The target was hemoglobin from Bacteroidota.

Target sequence: MTIQEINIVKRTWKLLRDVDPQLLGDVFYRRLFLTYPSVRPMFREPMTTQYHKFVDMLSLIVSRIDRPEEVMSEIAQLAQRHERYGVKPEHYPVVGETLLWTLEQGLGNQWNNDVKQAWEACYQTLVQAMLEKA

Starting minibinder sequence: SPEEARDRRVRALLDLLEYSVARAKRSNTEESYELLGLIIKAVARYARERSHIETLREMIAKVKNPRVKSILEALVRRLEAKVDADEQ

In silico complex, binder last:
Amino acid sequence: MTIQEINIVKRTWKLLRDVDPQLLGDVFYRRLFLTYPSVRPMFREPMTTQYHKFVDMLSLIVSRIDRPEEVMSEIAQLAQRHERYGVKPEHYPVVGETLLWTLEQGLGNQWNNDVKQAWEACYQTLVQAMLEKA
Amino acid sequence: SPEEARDRRVRALLDLLEYSVARAKRSNTEESYELLGLIIKAVARYARERSHIETLREMIAKVKNPRVKSILEALVRRLEAKVDADEQ
Repeated sequence: MTIQEINIVKRTWKLLRDVDPQLLGDVFYRRLFLTYPSVRPMFREPMTTQYHKFVDMLSLIVSRIDRPEEVMSEIAQLAQRHERYGVKPEHYPVVGETLLWTLEQGLGNQWNNDVKQAWEACYQTLVQAMLEKA
Repeated sequence: SPEEARDRRVRALLDLLEYSVARAKRSNTEESYELLGLIIKAVARYARERSHIETLREMIAKVKNPRVKSILEALVRRLEAKVDADEQ
């Protein structure tokens, strides 16, 4: 990722997190289950717990996106949990589309092509790291 | 301060609400109304001041779509009841 892309992701994530983390979780999982209902059985915990895990994991990744080696242990643990729940590489594009759609809804007027490209790069960096650690 | 942080959060949510209102008016889809509802839920979680209600009334004054106007007026009534109760 470029320095500009990293800065865009960090700034826009701060805007979203400061707005309402429950809103992000609500929008993300509603969209995910509506468009890809086959993934619903992989989520065994109460949805409020899933919202917190989603926001906390994104916060961790965004905070270290300029130094991803500092979170490789956390990325490896995430990858292992996904394998145990039956998540496969073909599911990552689905989650990515859902994430980008969610960011668009949550950022509103702050969403533009530069923001979209930065978050695409961020998500692909995460997915590549998760696939390498799996 | 906690009150300033809450006010900044509510102001950001009101900006997002205005964006979502414009989207619902343009698209008129059930998905856009569902998103509007989620944003309203977030506003209701944090808004506690009459200045937040006045911003909503300014927004409502610009809305022609009857469904959107009704939804926003319901939010105003909920917030007014909350603020009135707090002042007693």

All complexes were modelled, so structures and binding outcomes alike were predictions rather than measurements.

The first variant carried p.Leu35Phe in helix 2 of the binder, where leucine rested against target Val27, Trp101 and Gln105. Relative to the template (the best design so far, initially the starting sequence), it was predicted to be an equivalent binder and was not retained. Phenylalanine kept Val27 and Gln105 but lost Trp101, suggesting that extra bulk offered nothing here.

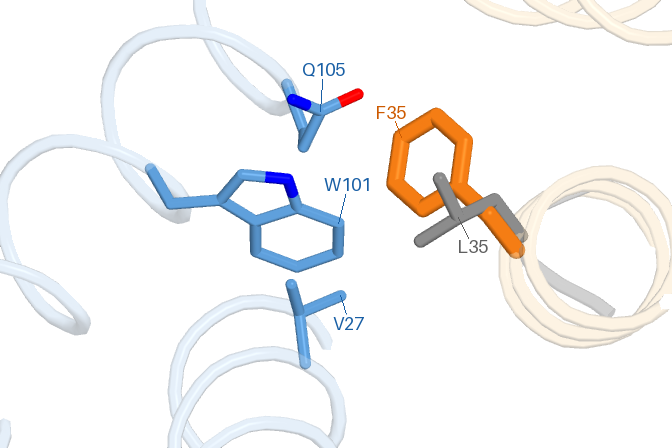
The p.Leu35Phe swap beside target Val27, Trp101 and Gln105, with the old side chain gray, the new one orange and target residues blue. These views use one predicted model apiece and draw its polar contacts as dashes; the discussion ignores those that don't recur across predictions.

In helix 1, p.Tyr19Leu replaced a tyrosine lying against target loop residues Gly108 and Asn109. This variant was expected to bind with much the same strength, and the template stood. Leucine only grazed Gly108, so the ring's packing appeared dispensable.

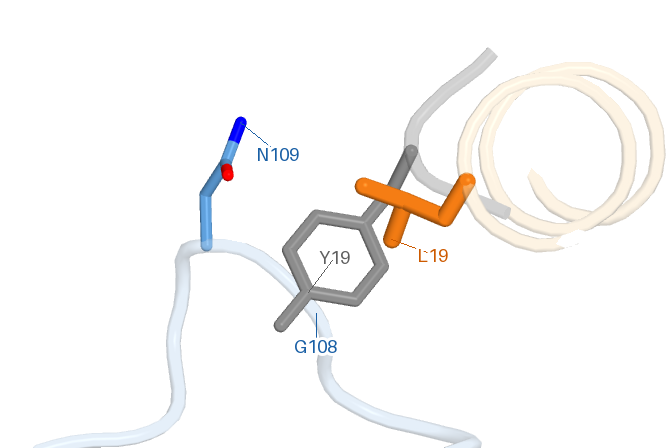
The p.Tyr19Leu swap beside target Gly108 and Asn109.

One turn along, p.Arg23Leu removed an arginine that hydrogen-bonded to target Gln105. With this swap, predicted binding weakened, and arginine stayed. The variant could not be placed reliably on the target, but leucine's inability to form side-chain hydrogen bonds was a plausible cause.

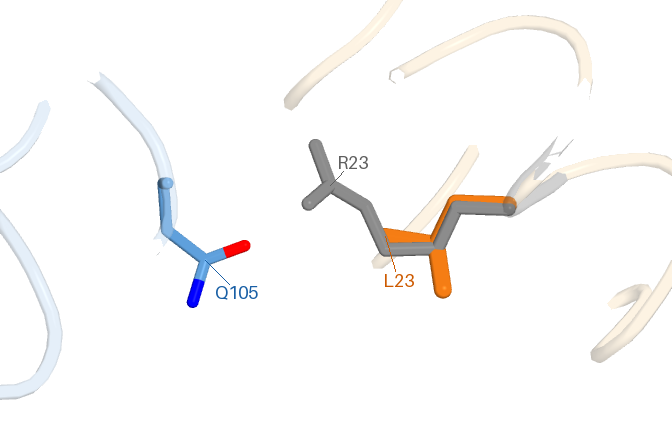
The p.Arg23Leu variant laid onto the template's pose, near target Gln105.

The swap p.Leu16Gln altered a helix 1 leucine that touched target Gly106. In silico, it left affinity about the same and was set aside. Glutamine kept that contact and hydrogen-bonded to the Gly106 backbone, while binder Ala42 lost contact with target Asp20. The new bond may only have repaid the cost of stripping water from the amide.

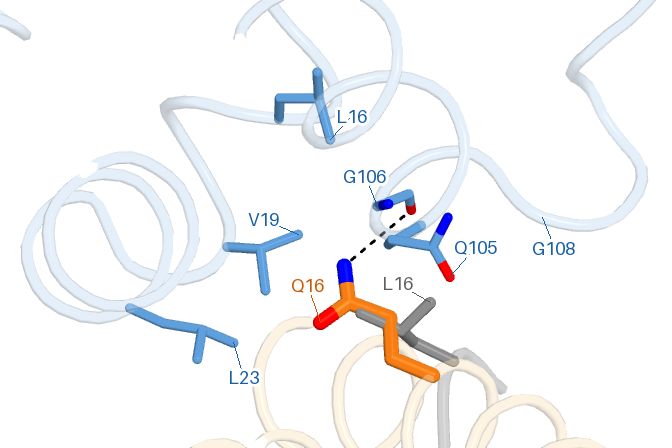
The p.Leu16Gln swap among target Leu16, Val19, Leu23, Gln105, Gly106 and Gly108.

In helix 2, p.Tyr46Phe took the hydroxyl from a tyrosine that both touched and hydrogen-bonded to target Asp20. It was a predicted setback for binding and was discarded. No dependable bound arrangement emerged, although the exposed loop carboxylate probably needed a donor that phenylalanine lacked.

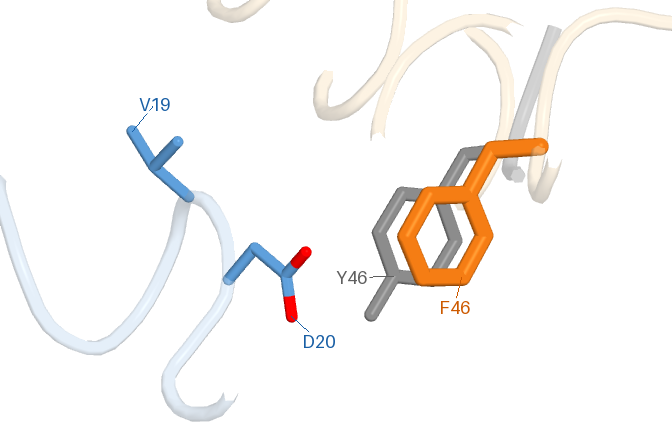
The p.Tyr46Phe swap beside target Val19 and Asp20.

At the other end of that helix, p.Glu31Ile replaced a glutamate that formed a salt bridge with target Arg31 and touched target Trp101. The variant was computed to be a poorer binder than the template and was dropped. Its placement was uncertain, but a hydrocarbon presumably suited the neighbourhood of a positive charge less well than an acid did.

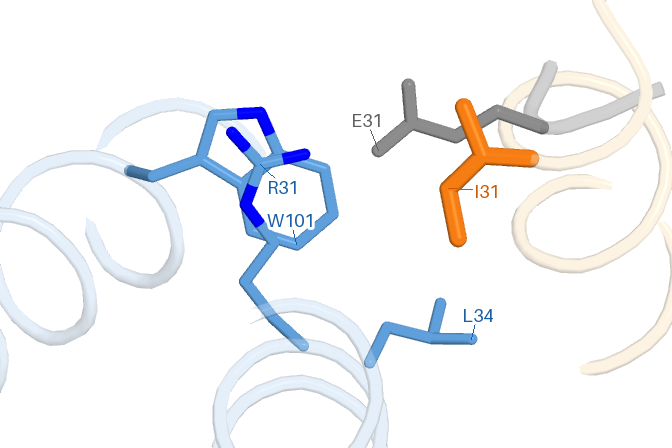
The p.Glu31Ile swap beside target Arg31, Leu34 and Trp101.

The swap p.Ser20Gln lengthened a helix 1 residue that had no consistent target contact. Bearing it, the binder was predicted to bind far more strongly, and this variant became the template. Glutamine hydrogen-bonded to the backbone of target Gln105, apparently spanning a gap too wide for serine.

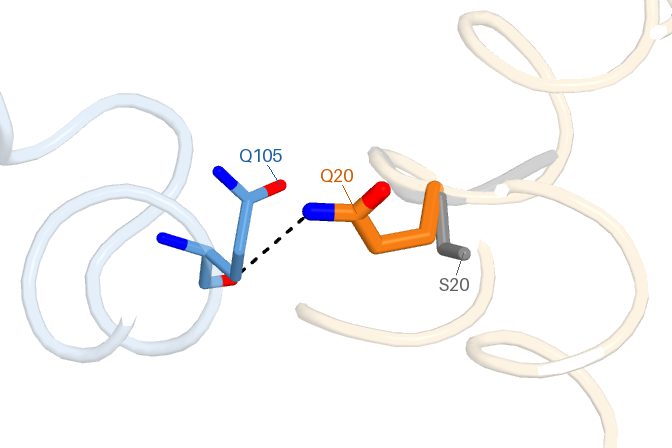
The p.Ser20Gln swap beside target Gln105.

Midway along helix 2, p.Ile39Phe replaced an isoleucine that touched target Leu23. Modelled binding improved, and the swap joined p.Ser20Gln in the template. The ring reached target Leu23, Val27 and Gln105, probably filling the space between two target helices more fully. Binder Leu16, Glu31 and Leu35 gained contacts with target Leu107, Leu34 and Trp101, respectively. The added packing seemed to outweigh losing both the bond from binder Gln20 to the target backbone and the salt bridge from binder Lys41 to target Asp26.

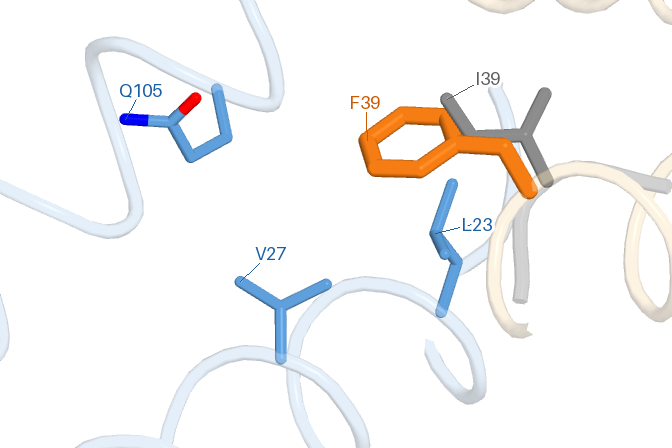
The p.Ile39Phe swap beside target Leu23, Val27 and Gln105.

The swap p.Leu35Ala shortened the leucine lying against target Val27, Trp101 and Gln105. In silico, affinity was essentially unaltered, and the template stood. Alanine made no lasting contact, implying that leucine's packing had brought little net benefit.

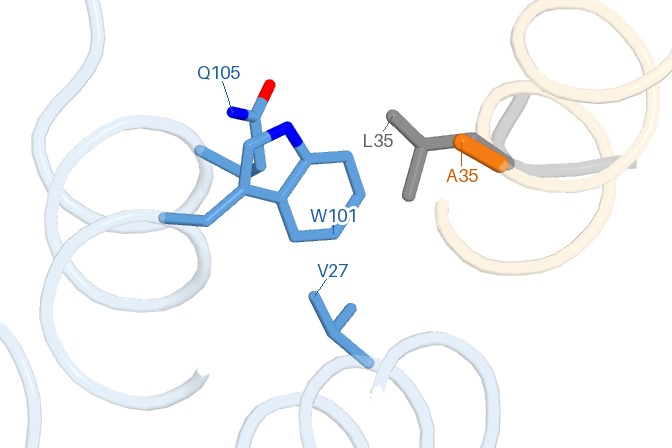
The p.Leu35Ala swap beside target Val27, Trp101 and Gln105.

In helix 1, p.Arg23Lys exchanged the arginine bonded to target Gln105 for another basic residue. The change was predicted to be neutral for binding and was not kept. Lysine preserved the hydrogen bond, which, given the leucine result, suggested that a long, positively charged donor suited this position.

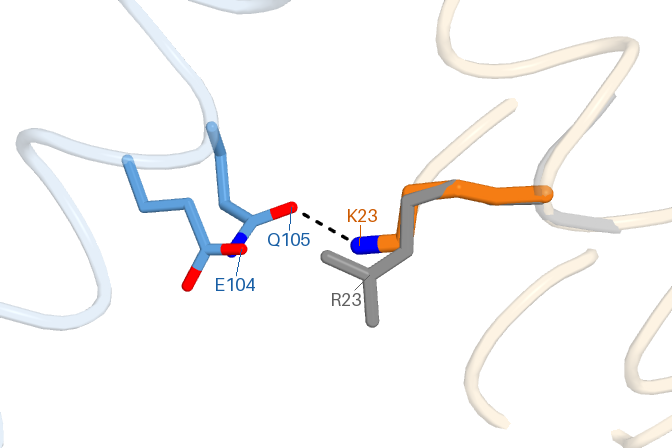
The p.Arg23Lys swap beside target Glu104 and Gln105.

The swap p.Lys41Thr replaced a helix 2 lysine that by now only brushed target Asp26. The variant was modelled as an equivalent binder, leaving the template unchanged. Threonine found no stable partner, and with the salt bridge already gone there was probably little to lose.

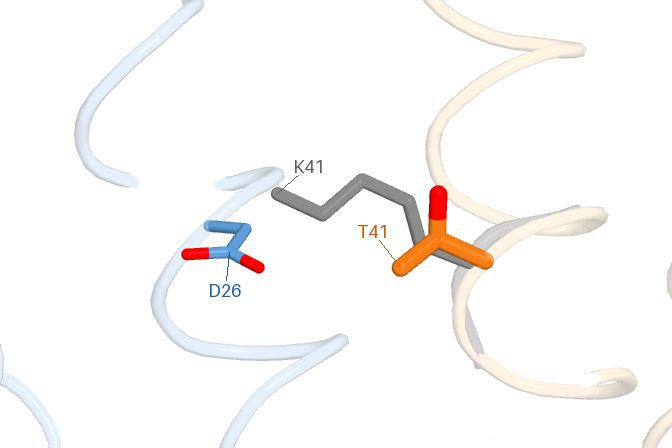
The p.Lys41Thr swap beside target Asp26.

In the same helix, p.Phe39Val replaced the ring contacting target Leu23, Val27 and Gln105. Bearing valine, the binder was expected to bind far less strongly, so phenylalanine stayed. Valine reached only Leu23, and binder Leu16 lost target Leu107, although binder Gln20 regained its backbone bond and binder Glu31 its contact with target Trp101. Both smaller residues tried here trailed phenylalanine, pointing to a need for hydrophobic bulk.

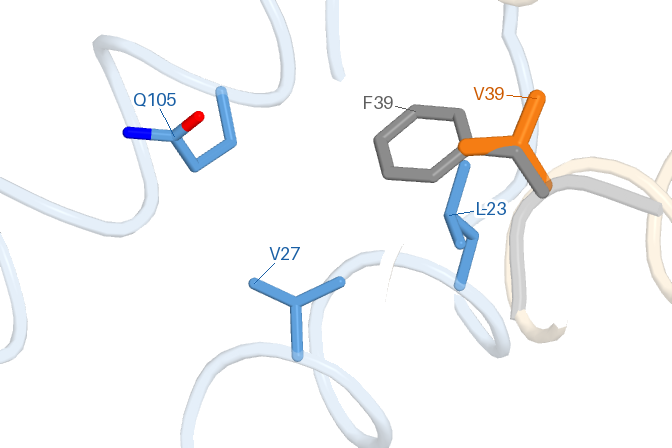
The p.Phe39Val swap beside target Leu23, Val27 and Gln105.

The swap p.Leu35Ile substituted an isomer for the leucine touching target Val27, Trp101 and Gln105. With it, predicted binding improved, and the variant became the template. Isoleucine lay against target Arg30 and Trp101, while binder Glu34 gained contact with target Leu34. Since neither phenylalanine nor alanine had made a difference, the benefit probably came from shape, with branching near the backbone, rather than size.

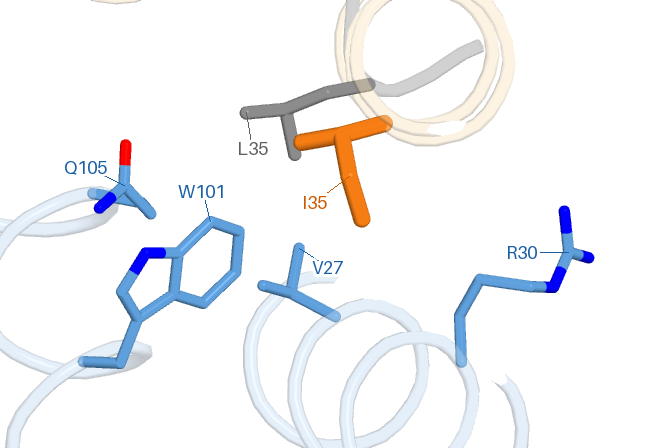
The p.Leu35Ile swap beside target Val27, Arg30, Trp101 and Gln105.

In helix 4, p.Ile71Met changed a residue without any persistent target contact. Computed affinity stayed about level, and the swap was not adopted. Methionine likewise engaged nothing on the target, consistent with a position outside the interface.

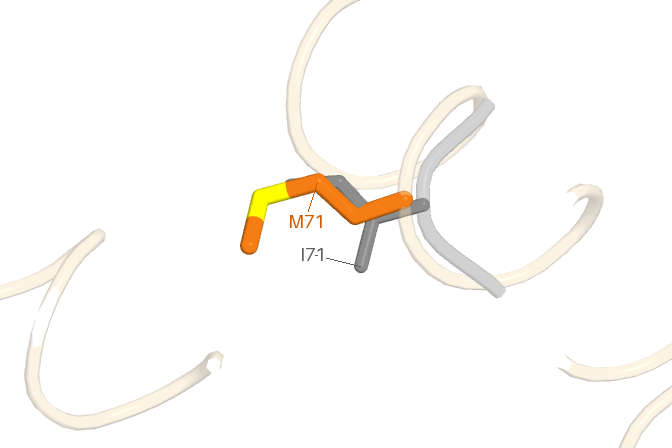
The p.Ile71Met swap, with no target residue close enough to be drawn.

The swap p.Arg9Trp replaced a helix 1 arginine that hydrogen-bonded to the backbone of target Asp18 and Val19 and leaned on Val19. It was a neutral change for predicted binding, and arginine stayed. The binder sat differently, however, with tryptophan contacting target Leu16, Val19, Leu23, Leu24, Val27, Gln105 and Gly106 and bonding to the backbone of target Thr102. Burying the indole may simply have traded one arrangement for a comparable one.

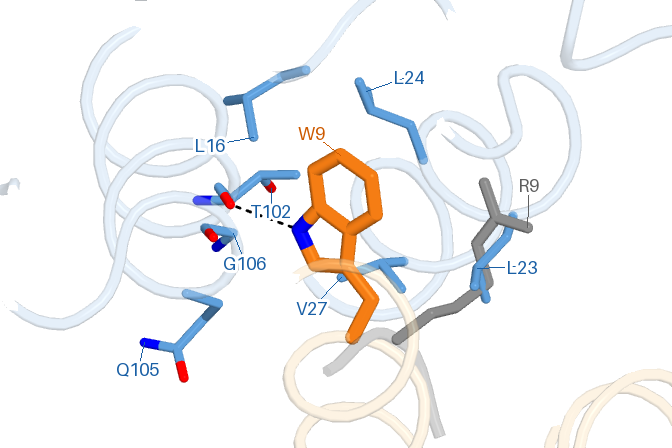
The p.Arg9Trp swap, with the old binder laid onto the new pose, among target Leu16, Leu23, Leu24, Val27, Thr102, Gln105 and Gly106.

In helix 2, p.Tyr46His replaced the tyrosine that touched and hydrogen-bonded to target Asp20. The variant was predicted to be about as good a binder as the template, which was retained. Histidine kept the bond without the packing, so hydrogen bonding, unavailable to phenylalanine's side chain, appeared to be what mattered.

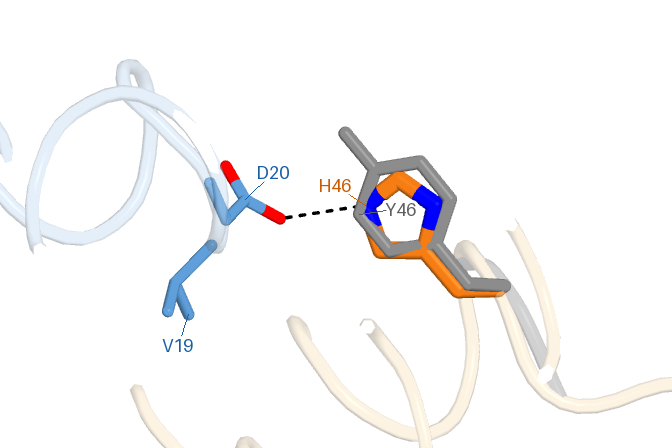
The p.Tyr46His swap beside target Val19 and Asp20.

The swap p.Glu31Asp shortened the glutamate that paired with target Arg31 and touched target Leu34. The variant was expected to bind with similar strength and was not carried forward. Aspartate kept Leu34 but lost the salt bridge, and binder Glu34 lost its own Leu34 contact. Set beside the isoleucine result, this suggested that acidic or polar character mattered more than the particular bridge.

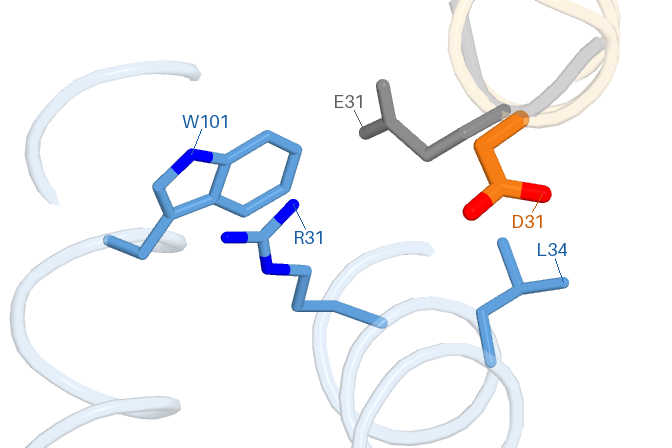
The p.Glu31Asp swap beside target Arg31, Leu34 and Trp101.

The best design overall was p.Ser20Gln/p.Leu35Ile/p.Ile39Phe, which had a confidently modelled interface and was predicted to bind far better than the starting sequence.

Final sequence: SPEEARDRRVRALLDLLEYQVARAKRSNTEESYEILGLFIKAVARYARERSHIETLREMIAKVKNPRVKSILEALVRRLEAKVDADEQ

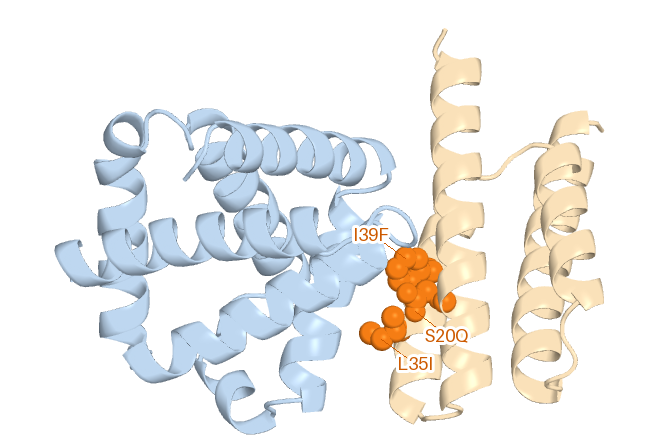
The whole final complex, with the target pale blue, the binder pale orange and the side chains changed by p.Ser20Gln/p.Leu35Ile/p.Ile39Phe as orange spheres.

Taken together, the predictions favored a hydrophobic centre on binder helix 2, with a large aromatic residue at position 39 against target Leu23, Val27 and Gln105, and isoleucine at 35 against target Arg30 and Trp101. On helix 1 they favored long polar side chains, namely glutamine at 20 and arginine or lysine at 23. In the final complex, binder Gln20 hydrogen-bonded to target Gln105, while binder Arg23 lay against target Trp101. At the ends of helix 2, they favored an acid at 31, near target Arg31, and a donor such as tyrosine or histidine at 46, facing target Asp20.

Binder positions 9, 16, 19, 41 and 71 tolerated the single swap tried at each, although tryptophan at 9 changed the pose. The choices to avoid, according to the models, were a smaller aliphatic residue at 39 and purely hydrophobic side chains at 23, 31 and 46.